Fitting an antibody to a YokE-like PH domain

How does an antibody grip a surface that mixes charged side chains with alanines, glycines and exposed backbone? Charges need partners, while the small residues offer little to hold unless the fit is close. That is the problem posed by this site on a YokE-like PH domain-containing protein from Nitriliruptor sp.

Target: MLRRTSHHLAAEEVLLGTAVGLEIDGRRRQVLLLTDQRVLRVGLRNDVPDELPVAGSRAAFAEVGGILTVSNAAGRLELRGVEPAAAGRVELLLGWHRSRLRSRATEDLRHVRIVPA

Starting antibody Fv: VH: DVQLQESGPSLVKPSQTLSLTCSVTGDSVSSRDWSWIRKFPGNRLEYMGYVYFDGDAEYNPSLKSRISITRDTSKNQYYLDLNSVTTEDTATYYCANEGFSYWGQGTLVTVSA VL: DIVLTQSPATLSVTPGNSVSLSCRASQSIGNFLHWYQQKSHESPRLLIKYTDKLESGIPSRFRGRGRGTRFRLSINSVETEDFGMYFCQQVSSSLMTFGGGTKLEIK

Modelled complex:
């Protein structure tokens, strides 16, 4: 886990995954942090992160441009140039959170592997 | 800029289905998440639900047995259907874009015999 | 359900004075709270996203703060165009509930 991004997390907040990419309309590197509470998009230094809750959020990945999008009715976070494997992990983890928050245990959790950072 | 406009009947009889259309310009219905909200007499706002960019929907649990939110991406429209209405469903209905920066003008729907 | 309680229900102010409006949540919602203004016969207008992020086009006299369960909207030097209803909304869950509103009226 990158030490430069850990100060954005609450004391009890658990980092579940990350994705690295670029601003949609720029060249600055960005990191998407997926936690047990929210999704954050942070820049290199002391940037104020943009964020969404994990509740109600859904991810999509477009292979052209490597565009990872996380969205809900209140907004979205986007990165470009994201590696497909990292995007796939984010999609999988958000699917797990969405299933758990709906209190429906019909999803086969055996297919979900969370890799510690 | 994104523009939204609600359309549909202004008067609906009890037990019928209230059906509204939101017409969207300036953005694609298939690329965003889209909401329905209503305002009752007395200034109480209620979030009704939204449709995801992939066509799946989330609903207010108090409405879940009666509500459907759908879309037609070829027409760039999304829809509200509320079944089995009563006079308590009399409200101004709004559609709103993802992020809530743009809202329709609102349409008053009265439920009356 | 997350209940948002706004207070006061009505706030009378002379233009030029500053005011602060309260929104309290029944459980922690992090910073996931939005503020809206709604004038008579208009649609709601988003003022502030995520507690303190001013929406584009909104005057800087509007300021939000808070966290967890306690949130406030401040308006420095109220102008005549600011009178109307103000609502908070939590966006921390898929059921995005609203507060009951505060009416800001001329004294």
């Amino acid at each position: 886990m990158l030490r430069r991004t850990s100060h954005h997390l609450a004391a009890e907040e658990v980092l579940l995954g990350t994705a690295v990419g670029l601003e949609i309309d720029g060249r600055r590197r960005q990191v998407l942090l997926l936690t047990d509470q929210r999704v954050l998009r942070v820049g290199l230094r002391n940037d104020v992160p943009d964020e969404l809750p994990v509740a109600g959020s859904r991810a999509a990945f477009a292979e052209v441009g490597g565009i990872l999008t996380v969205s809900n009715a209140a907004g979205r976070l986007e990165l470009r140039g994201v590696e497909p494997a990292a995007a796939g992990r984010v999609e999988l983890l958000l699917g797990w959170h969405r299933s758990r928050l709906r209190s429906r245990a019909t999803e086969d959790l055996r297919h979900v592997r969370i890799v510690p950072a | 800029d994104v523009q939204l406009q609600e359309s549909g009947p202004s008067l609906v009889k009890p037990s019928q289905t209230l059906s509204l259309t939101c017409s969207v310009t300036g953005d694609s219905v298939s690329s965003r998440d889209w909401s329905w909200i209503r305002k009752f007499p007395g200034n109480r706002l209620e979030y009704m639900g939204y449709v995801y960019f992939d066509g799946d929907a989330e609903y207010n649990p108090s409405l879940k047995s009666r509500i459907s939110i759908t879309r037609d991406t070829s027409k760039n429209q999304y829809y509200l259907d509320l079944n089995s209405v009563t006079t308590e469903d009399t409200a101004t209905y709004y559609c709103a874009n993802e992020g809530f920066s743009y809202w329709g003008q609102g349409t008053l729907v009265t439920v009356s015999a | 359900d997350i209940v948002l309680t706004q207070s006061p229900a009505t706030l009378s102010v002379t233009p030029g004075n500053s005011v602060s409006l309260s929104c309290r949540a029944s459980q922690s919602i992090g910073n996931f709270l939005h503020w809206y203004q709604q004038k008579s016969h208009e649609s709601p207008r988003l003022l502030i996203k995520y507690t303190d992020k001013l929406e584009s086009g909104i005057p800087s006299r509007f300021r939000g703060r808070g966290r967890g369960t306690r949130f406030r909207l401040s308006i420095n030097s109220v102008e005549t165009e600011d009178f109307g209803m103000y609502f908070c909304q939590q966006v921390s869950s898929s059921l995005m509930t609203f507060g009951g509103g505060t009416k800001l009226e001329i004294k």

All structures and binding effects here are computed, with outcomes judged by scoring modelled interfaces, and nothing is measured. H: and L: mark the antibody's heavy and light chains, each numbered sequentially, and residues without a prefix belong to the target. Each variant is built on the current lead, initially the starting antibody, and compared with it.

Problem: What follows from H:D33I and L:S94T? In CDR-H1, H:D33 hydrogen-bonds to S71 and the N72 backbone, while L:S94 in CDR-L3 only grazes G56.

Solution: The variant is superior by the score and becomes the current lead. H:I33 lies against S71, N72 and A73, and L:T94 hydrogen-bonds to the G56 backbone, which H:Y50 releases. Nonpolar cover may suit this patch better than a partly buried charge, though either replacement could be responsible.

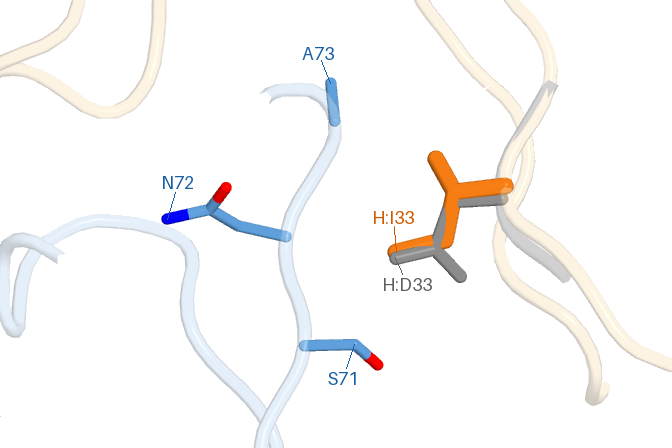
H:D33I beside S71, N72 and A73, with the old side chain gray, the new one orange and target residues blue. Only one of the repeated predictions is pictured each time, with dashes for its possible hydrogen bonds; the text counts only contacts that most of the models share.

Problem: How do H:F53P, L:I29V, L:S93T and L:L95N fare together? H:F53 in CDR-H2 rests on A60, L:S93 brushes A55, and the other two make no lasting target contact.

Solution: They are expected to help, and all carry forward into the current lead. H:P53 gives up A60, while L:T94 trades its hydrogen bond for contact with A55. The contacts do not explain the gain.

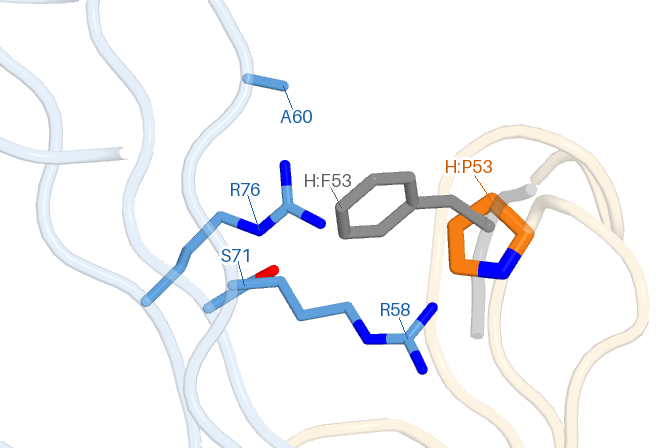
H:F53P with R58, A60, S71 and R76.

Problem: H:R32 leans on R76 despite their like charges, and H:Y50 in CDR-H2 touches A73. What do H:R32P and H:Y50R do?

Solution: The pair is expected to hurt. Both contacts survive, and H:D56 gains a salt bridge to R102, but the H:S31 backbone bond to R76 and the H:D54 salt bridge to R58 disappear. Proline may distort CDR-H1, or arginine may disturb the neighboring acids, outweighing any relief from repulsion.

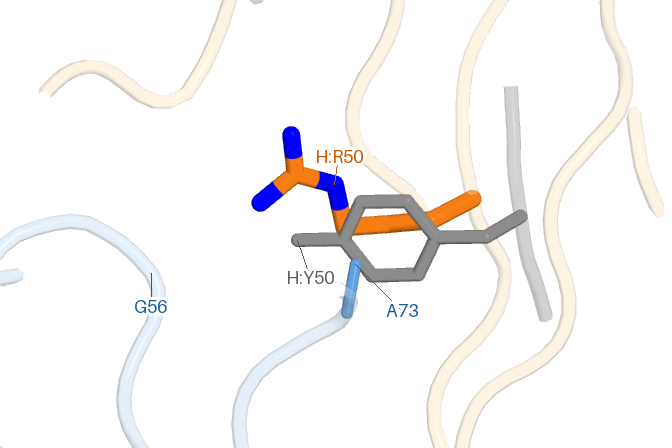
H:Y50R near G56 and A73.

Problem: What about H:Y52V with H:G99L? H:Y52 hydrogen-bonds to the G56 backbone and flanks R58, while H:G99 in CDR-H3 bonds to A73, backbone to backbone.

Solution: This variant is far inferior by the score. H:L99 keeps the backbone bond and reaches G75, but valine has no hydroxyl for G56, and H:S31 loses its bond to R76. Lost hydrogen bonds and crowding in CDR-H3 are both plausible causes.

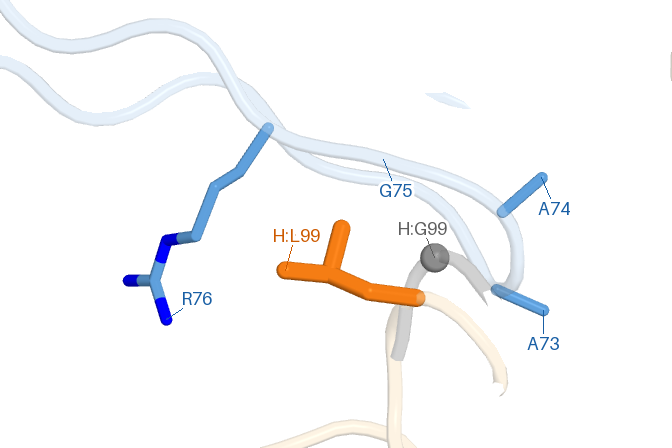
H:G99L beside A73, A74, G75 and R76.

Problem: Consider H:I33F, H:Y50M, H:N97S and L:F32Y. H:I33 covers S71 through A73, H:Y50 touches A73, H:N97 skims it, and L:F32 in CDR-L1 nestles against R38, E51, L52 and P53. How does the set compare?

Solution: It is expected to hurt badly. L:Y32 gains a hydrogen bond to E51 but leaves R38. The replaced heavy-chain residues keep their partners, yet H:Y52 loses its bond to G56 and L:M96 loses A73. The altered shapes may shift the fit across both chains.

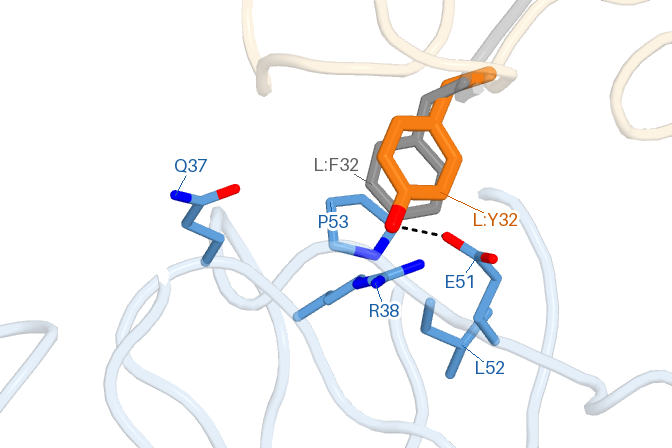
L:F32Y among R38, E51, L52 and P53.

Problem: What happens with H:I33V, H:Y50F, H:E98Y and L:F32Y? H:E98 in CDR-H3 forms a salt bridge with R76, H:I33 and H:Y50 meet A73, and L:F32 spans R38 and E51 through P53.

Solution: The result is far inferior by the score, and the antibody cannot be placed reliably on the target. Removing the charge that pairs with R76 is a reasonable suspect, but the other replacements may contribute.

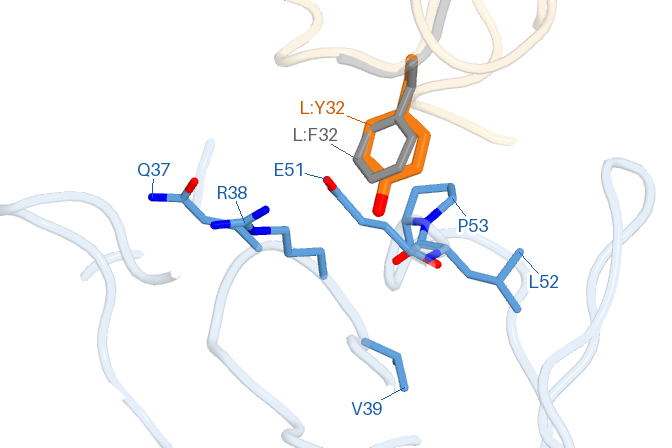
L:F32Y near R38, E51, L52 and P53, with the variant laid onto the current lead's pose.

Problem: H:G99 makes its backbone bond to A73, and L:F32 sits against R38 and E51 through P53. What is the effect of enlarging both, with H:G99A and L:F32W?

Solution: The variant is inferior by the score. Alanine preserves the bond, while tryptophan keeps R38, L52 and P53 but loses E51. The larger ring may fit less neatly, or the loop may need glycine's small size and backbone freedom.

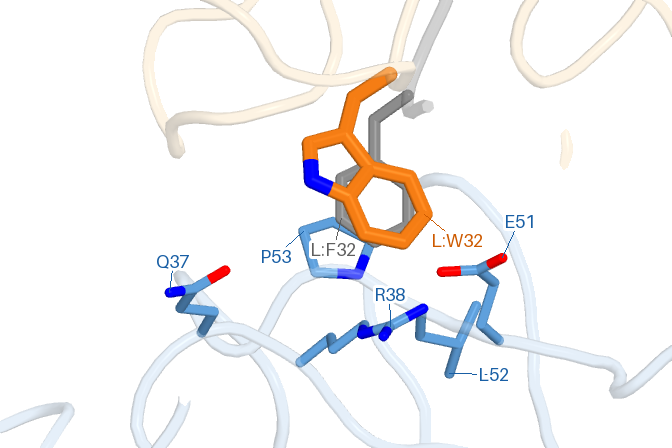
L:F32W among R38, E51, L52 and P53.

Problem: How does the interface respond to H:Y50Q, H:G99I, L:K53D and L:T94V? H:Y50 and H:G99 engage A73, L:T94 meets A55, and L:K53 in CDR-L2 lightly touches V48, P49 and D50.

Solution: A large loss is expected, and the modelled placement becomes uncertain. Isoleucine may crowd the backbone contact, and the new aspartate could repel D50, but these effects cannot be separated from the rest.

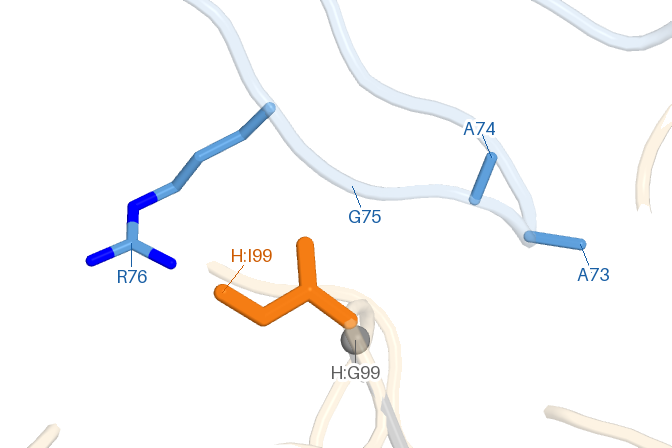
H:G99I beside A73, A74, G75 and R76.

Problem: H:S35 just reaches A73, and L:Y50 in CDR-L2 hydrogen-bonds to the A74 backbone. What comes of H:S35T and L:Y50R?

Solution: The score is about level, so the current lead stays. H:T35 remains peripheral, while L:R50 leaves A74 to form a salt bridge with D50 and lie along E51. One useful interaction seems to be exchanged for another.

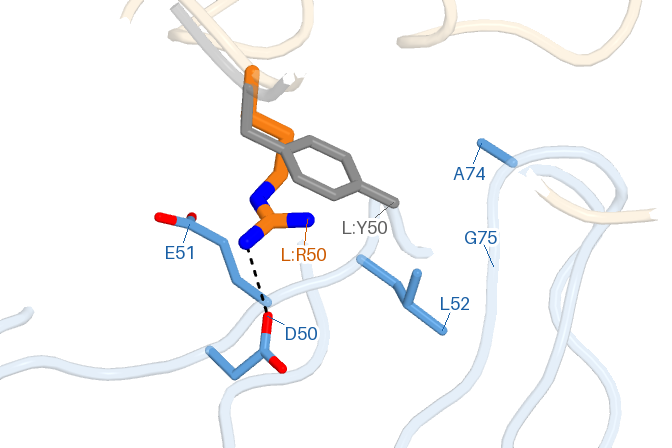
L:Y50R with D50, E51 and A74.

Problem: Where do H:E98R, H:G99E, L:F32Y and L:Y50L take the design? The original residues respectively pair with R76, bond to A73, cover the patch around L52 and bond to A74.

Solution: They are expected to hurt greatly, and no dependable binding geometry emerges. Arginine would face R76 with a like charge, and leucine cannot supply tyrosine's hydrogen bond. Several contacts are probably undermined at once.

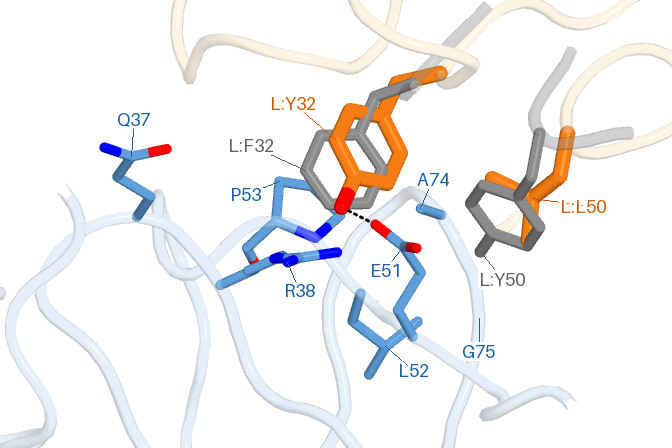
L:F32Y and L:Y50L near R38, E51, L52, P53 and A74.

Problem: What if L:Y50R is paired with L:S92R? L:Y50 bonds to the A74 backbone, and L:S92 in CDR-L3 lies at the fringe of P53 and A55.

Solution: This is expected neither to help nor to hurt. L:R50 again finds D50 and E51, while L:R92 stays marginal. Added positive charge seems tolerated here, perhaps because exposed salt bridges repay little more than the cost of displacing water.

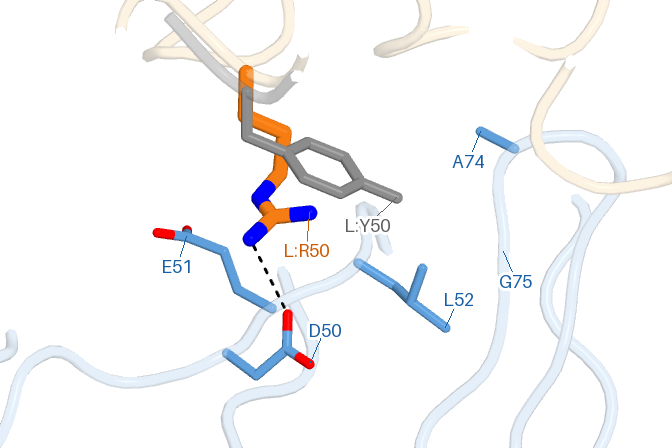
L:Y50R beside D50, E51 and A74.

Problem: H:F100 in CDR-H3 covers A73 and A74, and L:N31 in CDR-L1 hydrogen-bonds to E51. How do H:F100W and L:N31S compare?

Solution: The score hardly moves. Both new residues keep those contacts, but L:V91 loses A74 and L:M96 loses A73. Tryptophan may simply take over surface that its neighbors used to cover.

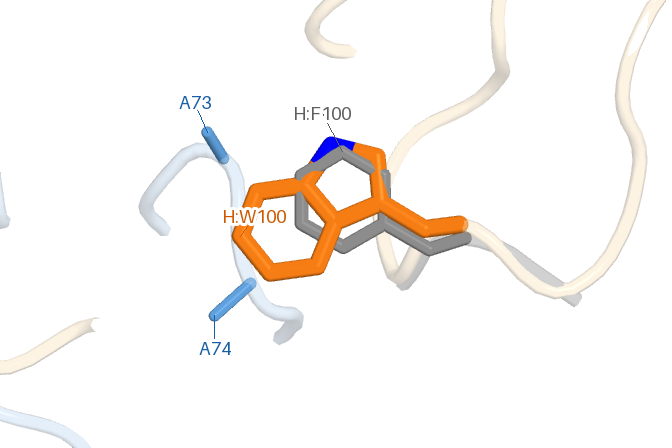
H:F100W against A73 and A74.

Problem: What do L:N31P and L:V91I bring? L:N31 bonds to E51, and L:V91 in CDR-L3 rests against A74.

Solution: The variant roughly ties the current lead. Proline gives up the hydrogen bond, and isoleucine maintains contact with A74. The bond to E51 may be worth little, unless the larger nonpolar side chain offsets its loss.

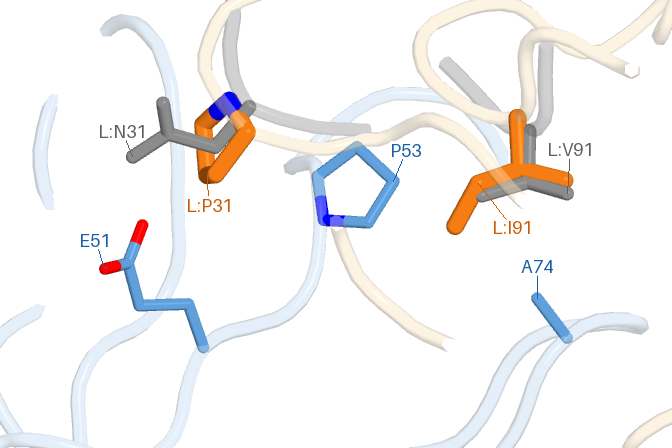
L:V91I and L:N31P with E51, P53 and A74.

Problem: Take H:N97L, H:E98R, H:F100W and L:T93Y. H:E98 pairs with R76, H:F100 covers A73 and A74, and H:N97 and L:T93 make glancing contact with A73 and A55 respectively. What results?

Solution: The combination is far inferior by the score, with no trustworthy model of the complex. Since H:F100W was tolerated earlier, suspicion falls more on the charge reversal opposite R76, though the other added bulk may matter.

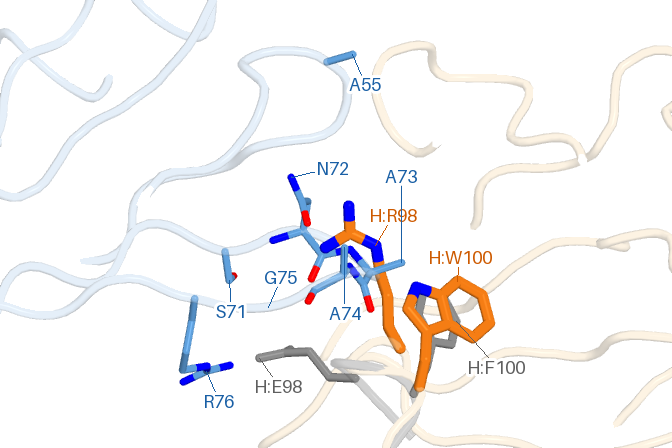
H:E98R and H:F100W near A73, A74 and R76, with the variant laid onto the current lead's pose.

Problem: How do H:E98D and L:S92G perform? H:E98 holds the salt bridge to R76, while L:S92 only skirts P53 and A55.

Solution: They are expected to hurt. H:D98 touches A73 and no longer pairs with R76, which also loses its bond to the H:S31 backbone. L:G92 remains at the edge. Aspartate keeps the charge but is one carbon shorter, suggesting that reach matters too.

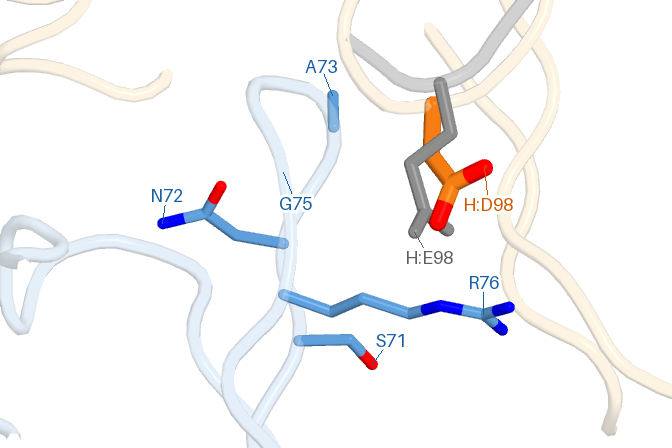
H:E98D with S71, A73 and R76.

Problem: H:E98 pairs with R76, and L:M96 in CDR-L3 presses against A73. What is the effect of H:E98Y and L:M96L?

Solution: The variant is far inferior by the score, and its position on the target is unresolved. Every variant lacking this glutamate does worse, which points to the salt bridge, although none changes it alone.

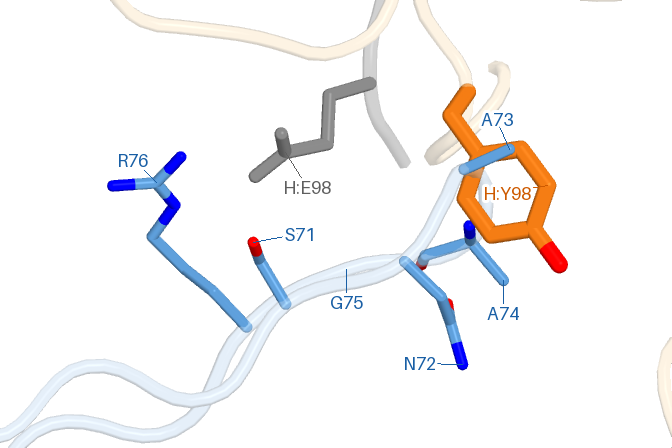
H:E98Y near A73, G75 and R76, with the variant laid onto the current lead's pose.

The best design overall is the second variant, carrying H:D33I, H:F53P, L:I29V, L:S93T, L:S94T and L:L95N. It is far superior to the start by the score, and its interface is predicted with confidence.

Final design: VH: DVQLQESGPSLVKPSQTLSLTCSVTGDSVSSRIWSWIRKFPGNRLEYMGYVYPDGDAEYNPSLKSRISITRDTSKNQYYLDLNSVTTEDTATYYCANEGFSYWGQGTLVTVSA VL: DIVLTQSPATLSVTPGNSVSLSCRASQSVGNFLHWYQQKSHESPRLLIKYTDKLESGIPSRFRGRGRGTRFRLSINSVETEDFGMYFCQQVSTTNMTFGGGTKLEIK

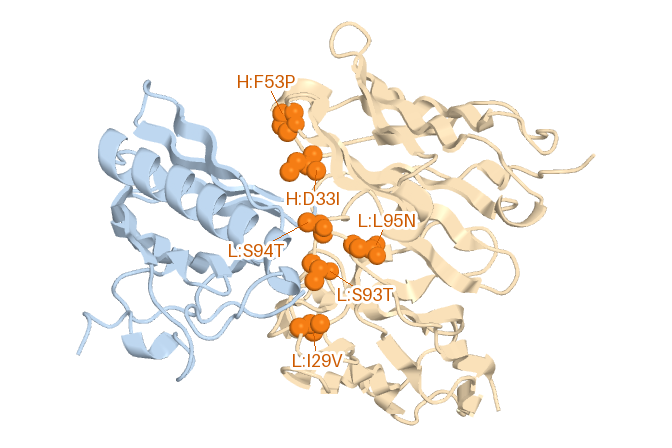
The final complex, with the target pale blue, the binder pale orange and side chains that differ from the start as orange spheres.

The predictions favor a close nonpolar fit around A73 and A74, flanked by acids that meet the target's arginines. Isoleucine at H:33, aromatic rings at H:50 and H:100, and L:V91 and L:M96 supply the cover, while glycine at H:99 bonds to the A73 backbone. R76 is best served by glutamate at H:98 and the H:S31 backbone. R58 takes the aspartates at H:54 and H:56, alongside H:Y52, whose hydroxyl can reach G56. Phenylalanine at L:32 suits the patch formed by R38, E51, L52 and P53.

There appears to be latitude at L:31 and L:92, and room for arginine at L:50, isoleucine at L:91 or tryptophan at H:100, without predicted gain. The predictions argue against shortening, neutralizing or reversing the acid at H:98, adding a side chain at H:99, enlarging L:F32 or replacing H:Y50. Each warning rests on combined replacements, so the individual costs remain uncertain.